Student: The target is a RelE/StbE family toxin from Parabacteroides: MEYIVKWMPIAQLDLEDIYQFYLSKSEQVANDIWNRLLESADPLKIFAYAGPVEPLLANREKEYHSLVVEKHFKLIYYIEGNNVRITAVWDIRRDPEYLKYSIK

The starting design is a 70-residue minibinder: MNLEELSVEEVLDLFADEALKYILEHQSKPTEKIRKSREKKLKKYEKNEDLADKSVMKKREIFKKKRKNQ

Folding the sequences together gives this model.
């Protein structure tokens, strides 16, 4: 059975921020990066538990997982039924303590 | 420099520091204008979570068509 990947509101805004930054450099580059970030989530359709549990979010109601993608980012997600719900796209060099405050 | 000749990996590496600075300015230490705009967008999507996913998928479809037509 295949999972459905859904991009949640914060994740959409995170993707848009990344897109806008690269759009200032080149539309083609920004488009390519958009596609690669979305494609990086496609394995979760089959391997939803590929990302380990995110220890910084361990005390939350939802069980959050994280997957490093494209070297620079983490996808923060949880699994609900057949859905993989991507909650955030997080630059891995950001202070990890702020992840706690951006995710409920 | 011809950025379109670089791989995605090369571009992400090249601009990693600058991109992080941009992200911090918009997410961690936003101006009041940026914060209000972000809050407004979040309120819209919380009312209908599917809108965010639909927006992402619509852009994916557009960019796939552009790549095929080249």

Where do they meet?

Tutor: Binder helix 1 lies along target Phe21, Tyr22 and Arg94, helix 2 covers target Pro9 and Leu13, and helix 3 meets target Trp7 and Trp34. All structures and outcomes here are computed predictions, untested by experiment.

Student: Binder Glu18 touches target Phe21 and Lys25, and binder Asp53 hydrogen-bonds to target Trp7's backbone. Could changing glutamate 18 to asparagine and aspartate 53 to lysine weaken the interaction?

Tutor: Yes, predicted binding falls sharply. The Lys25 salt bridge disappears and Lys53 loses steady contact, perhaps repelled by target Lys6. Either change could be responsible.

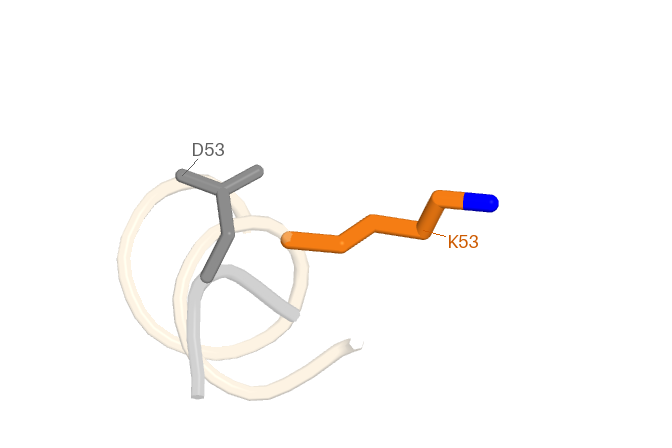
Aspartate 53 to lysine, old side chain gray and new orange, with no target residue (otherwise blue) close enough to draw. These views use one predicted model apiece and draw its polar contacts as dashes; the text counts only contacts that most of the models share.

Student: How does aspartate 53 to histidine alone affect affinity?

Tutor: Predicted affinity stays similar, so aspartate remains. Histidine preserves the bonds to target Trp7, which may explain its tolerance.

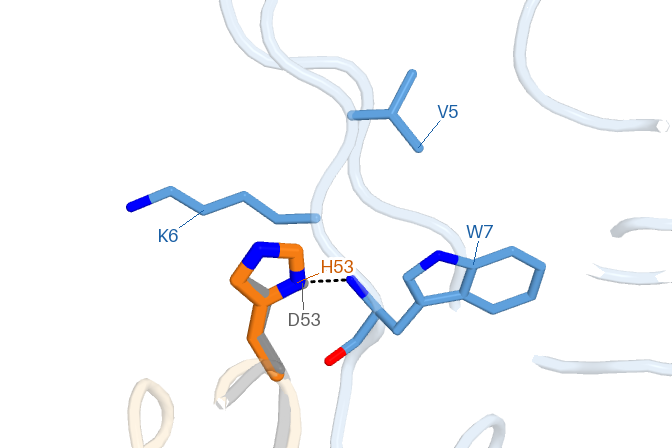
Aspartate 53 to histidine, beside target Val5, Lys6 and Trp7.

Student: Binder Ala19 touches target Phe21, and binder Ser28 hydrogen-bonds to target Arg94. Would alanine 19 to leucine with serine 28 to aspartate raise or lower binding?

Tutor: Raise it, by prediction, and both enter the working design. Leucine also reaches target Ile18 and Phe73, while aspartate pairs with Arg94 and touches target Tyr98. Fuller hydrophobic packing and charge pairing may both help.

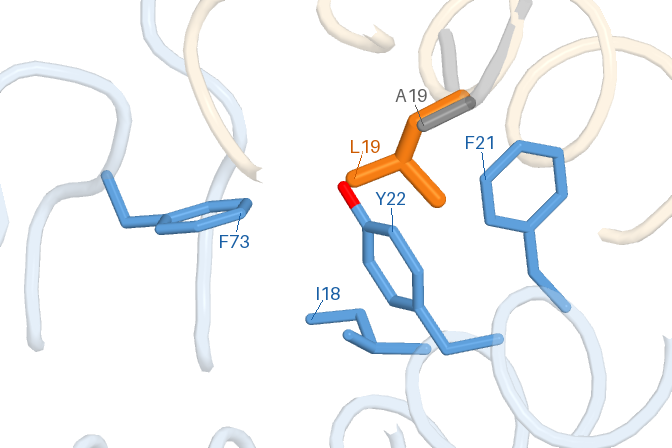
Alanine 19 to leucine, among target Ile18, Phe21, Tyr22 and Phe73.

Student: Binder Arg60 touches target Leu38 and pairs with target Asp42. What do you predict for arginine 60 to glycine?

Tutor: Stronger engagement is expected, and glycine is kept. It only grazes target Trp34, Asn35 and Leu38, so contacts don't explain the gain; perhaps less bulk lets the helix settle.

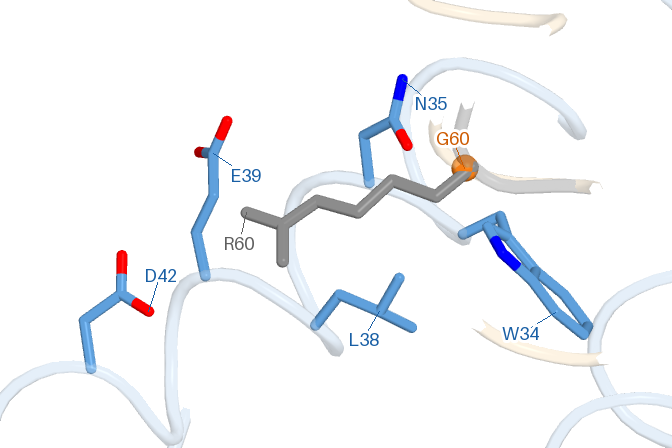
Arginine 60 to glycine, near target Trp34, Asn35, Leu38 and Asp42.

Student: Binder Asp53 still holds target Lys6 and Trp7. Could aspartate 53 to histidine weaken the interaction now?

Tutor: Unlikely; it is predicted to strengthen it, and is carried forward. Histidine adds packing against Trp7, and binder Gly60's backbone bonds to target Asn35. Since this change was neutral earlier, its value apparently depends on the intervening changes.

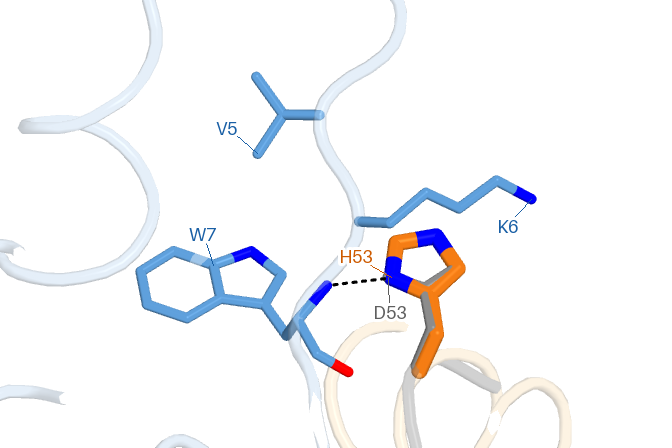
Aspartate 53 to histidine, with target Val5, Lys6 and Trp7.

Student: Binder His26 grazes target Asp17, and binder Ser37 has no steady partner. How do histidine 26 to arginine and serine 37 to glutamate affect affinity?

Tutor: Modelled affinity holds level, so neither is kept. Arginine forms a salt bridge with Asp17 without evident net benefit, and glutamate finds no partner.

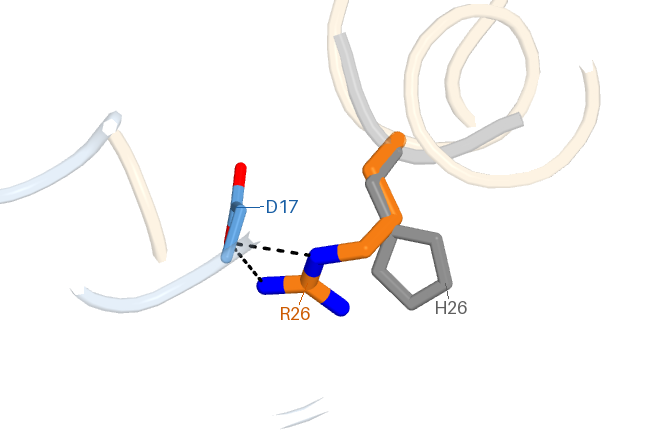
Histidine 26 to arginine, beside target Asp17.

Student: Binder Leu12 touches target Tyr22, Ile33 and Phe73. On helix 3, Glu49 meets target Met8 and Pro9, Ser55 bonds to target Gln12, and Val56 nestles among target Trp7, Leu15 and Trp34. Would leucine 12 to aspartate, glutamate 49 to tryptophan, serine 55 to threonine and valine 56 to tryptophan raise or lower binding?

Tutor: Lower it greatly, by prediction. Both tryptophans add contacts, but Thr55 loses Gln12, and Asp12 trades hydrophobic packing for hydrogen bonds to target Tyr22 and His72. Burying a charge or crowding position 56 could be costly.

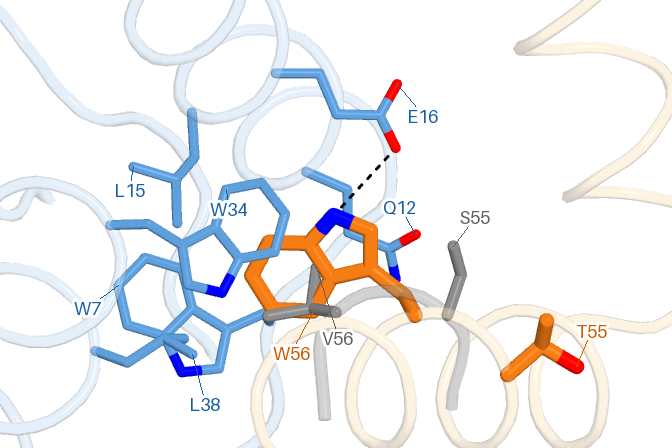
Valine 56 to tryptophan and serine 55 to threonine, near target Trp7, Gln12 and Trp34.

Student: Binder Leu12 and Leu19 share target Phe73, binder Met57 grazes target Trp7 and Leu38, and binder Gly60 bonds to target Asn35. Predict the consequence of leucine 12 to phenylalanine, leucine 19 to alanine, methionine 57 to leucine and glycine 60 to arginine.

Tutor: Much weaker engagement is expected. Phe12 gains neighbours, but Ala19 loses target Ile18 and Phe73, Leu57 lacks steady contact, and Arg60 returns to target Asp42. Undoing two adopted changes plausibly contributes.

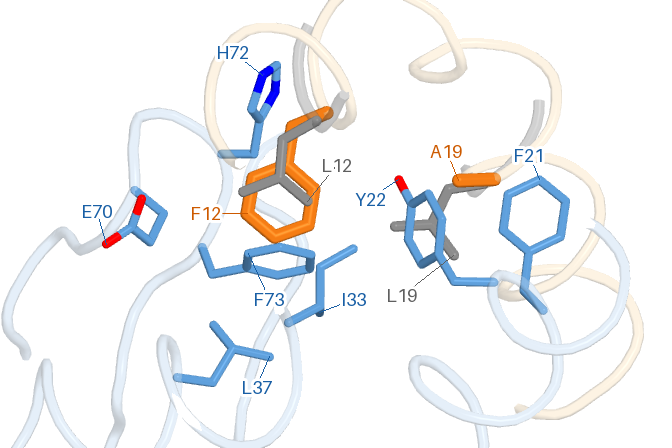
Leucine 12 to phenylalanine and leucine 19 to alanine, near target Phe21, Tyr22, Ile33 and Phe73.

Student: Binder Ser37 still lacks a partner. Could serine 37 to glutamate alone weaken the interaction?

Tutor: Unlikely; predicted binding stays similar, presumably because glutamate makes no steady contact either. Serine remains.

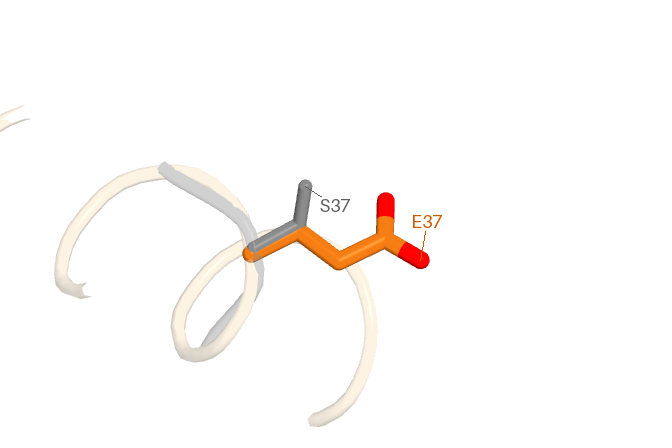
Serine 37 to glutamate, with no target residue close enough to draw.

Student: Binder Leu42 rests against target Pro9, Ile10 and Leu13. How does leucine 42 to methionine affect affinity?

Tutor: It lowers predicted affinity. Methionine keeps those neighbours, though binder Glu46 loses Pro9 and binder Gly60 loses its hydrogen bond. Branched, less flexible leucine may fit this patch better.

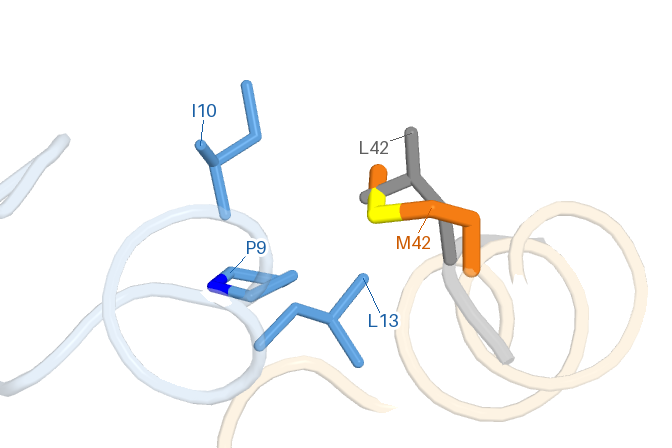
Leucine 42 to methionine, against target Pro9, Ile10 and Leu13.

Student: Binder Phe15 touches target Phe21, Tyr22 and Lys25. Binder Asp28, Glu46 and His53 meet target Arg94, Pro9 and Trp7, respectively. Would phenylalanine 15 to tyrosine, aspartate 28 to tyrosine, glutamate 46 to tryptophan and histidine 53 to aspartate raise or lower binding?

Tutor: Lower it substantially, as modelled. Tyr15 keeps its neighbours and Trp46 adds target Met8. Tyr28 bonds to target Tyr98 but gives up the Arg94 salt bridge, and Asp53 loses Trp7; those losses may account for the drop.

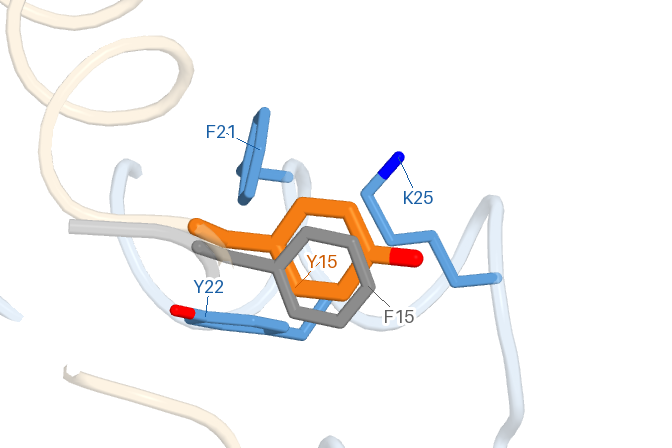
Phenylalanine 15 to tyrosine, beside target Phe21, Tyr22 and Lys25.

Student: At that same aromatic patch, what do you predict for phenylalanine 15 to histidine alone?

Tutor: Weaker engagement is expected. Histidine touches the same residues, but its smaller, more polar ring probably suits them less well. Binder Leu19 also loses target Ile18.

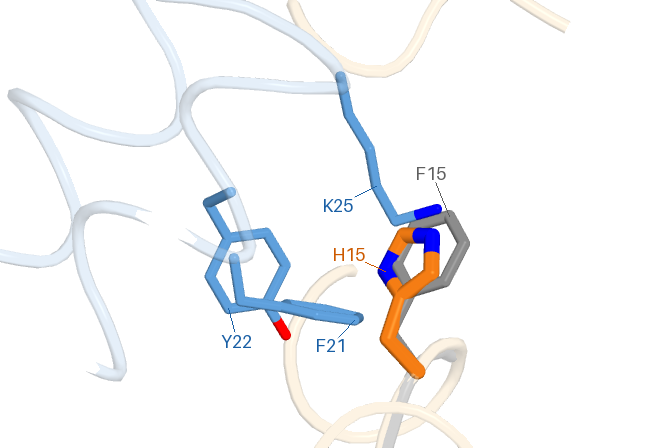
Phenylalanine 15 to histidine, beside target Phe21, Tyr22 and Lys25.

Student: Binder Glu9 and Ile62 lack steady contacts, while binder His26 grazes target Asp17 and binder Ser55 bonds to target Gln12. Could glutamate 9 to serine, histidine 26 to arginine, serine 55 to asparagine and isoleucine 62 to glutamate weaken the interaction?

Tutor: Unlikely; predicted binding strengthens, and all four join the working design. Arg26 pairs with Asp17, Asn55 lies against Gln12, and the others remain unpartnered. That salt bridge also appeared in a neutral variant, so it cannot simply take the credit.

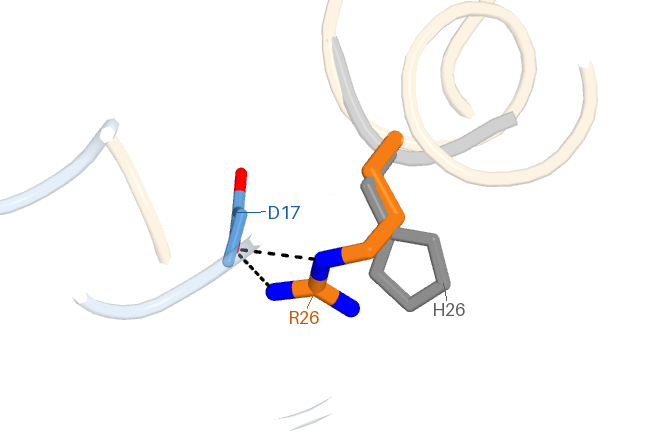
Histidine 26 to arginine, with target Asp17.

Student: Binder Tyr22 touches target Asp17 and Phe21, and binder Asn55 touches target Gln12. How do tyrosine 22 to phenylalanine and asparagine 55 to tyrosine affect affinity?

Tutor: Computed affinity is about the same, so neither is adopted. Phenylalanine adds target Gln20 and the new tyrosine bonds to target Glu16. Salt bridges form and break elsewhere, perhaps balancing out.

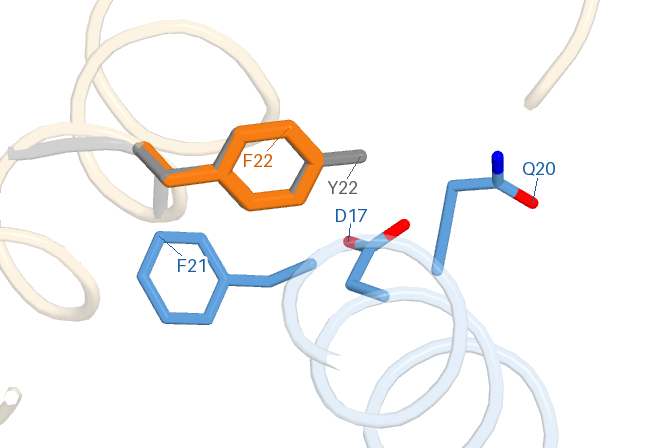
Tyrosine 22 to phenylalanine, near target Asp17, Gln20 and Phe21.

Student: Binder Phe15 and Leu42 occupy their hydrophobic patches, binder Ala16's backbone bonds to target Arg93, and binder Phe63 touches target Tyr19, Asn31 and Trp34. Would phenylalanine 15 to leucine, alanine 16 to tyrosine, leucine 42 to tyrosine and phenylalanine 63 to tyrosine raise or lower binding?

Tutor: Lower it, by prediction. Tyr16 adds target His72 and Tyr63 keeps its neighbours, but Leu15 loses target Lys25 and Tyr42 loses target Leu13. Poorer fit at those two sensitive positions may outweigh the additions.

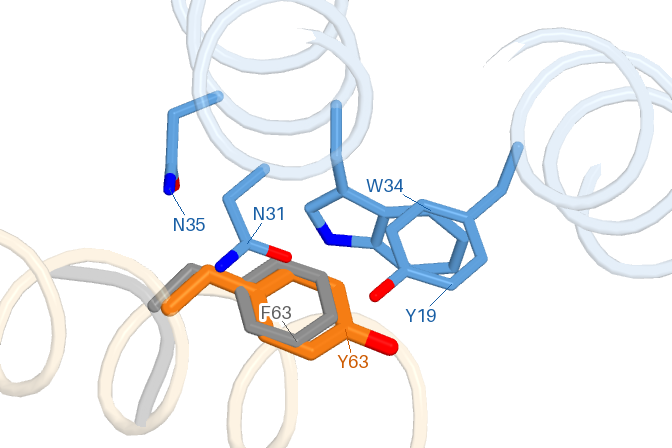
Phenylalanine 63 to tyrosine, near target Tyr19, Asn31 and Trp34.

Student: Binder Gln27 hydrogen-bonds to target Asp14, Asp17 and Arg94, binder Asp28 pairs with that arginine, and binder Leu42 and Glu46 share target Pro9. Predict the consequence of glutamine 27 to tryptophan, aspartate 28 to valine, leucine 42 to methionine and glutamate 46 to isoleucine.

Tutor: Weaker engagement is expected. Trp27 retains only Asp17, Val28 loses the salt bridge, and Ile46 merely brushes Pro9. Met42 keeps its neighbours but was unfavorable alone, so it and the thinner polar network may both contribute.

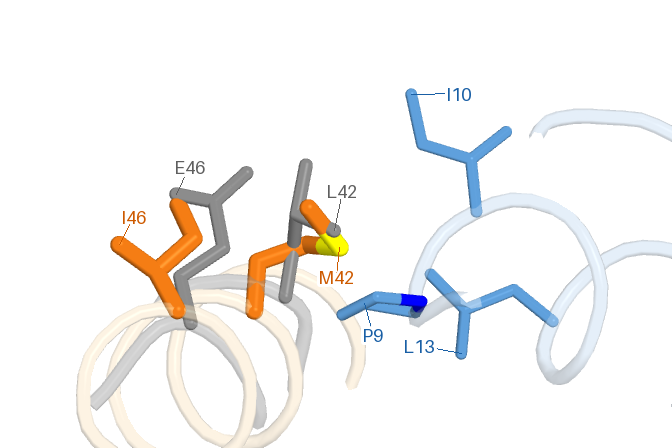
Leucine 42 to methionine and glutamate 46 to isoleucine, near target Pro9, Ile10 and Leu13.

Student: Which design comes out best overall?

Tutor: The one carrying Ser9, Leu19, Arg26, Asp28, His53, Asn55, Gly60 and Glu62. Its interface is confidently modelled, and its predicted binding is far better than the starting design's: MNLEELSVSEVLDLFADELLKYILERQDKPTEKIRKSREKKLKKYEKNEDLAHKNVMKKGEEFKKKRKNQ

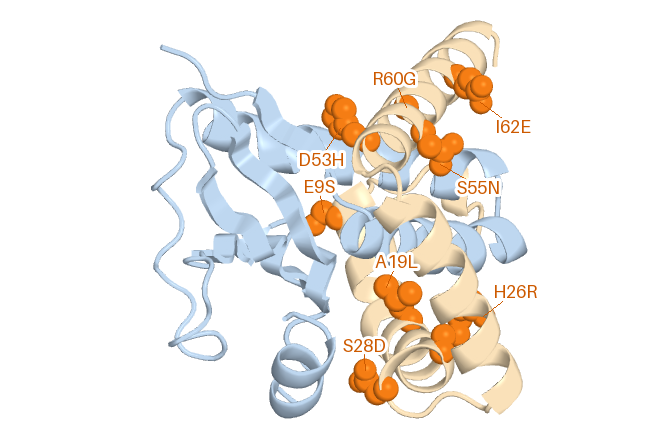
The final complex, target pale blue and binder pale orange, with changed side chains as orange spheres.

Student: What does this target want from a binder?

Tutor: The predictions favor well-fitted hydrophobic side chains: binder Phe15 against target Phe21 and Tyr22, and binder Leu42 against target Pro9, Ile10 and Leu13. They prefer glycine to arginine at binder position 60 and, in that setting, His53 alongside target Trp7.

Evidence from combined changes is less direct, but supports binder Leu12, Leu19 and compact Val56 on hydrophobic surfaces, with binder Arg26, Gln27 and Asp28 complementing target Asp14, Asp17 and Arg94. The predictions argue against burying charge at binder position 12, making position 15 smaller or more polar, reshaping position 42, or sacrificing the bonds to target Trp7 and Arg94 for extra bulk.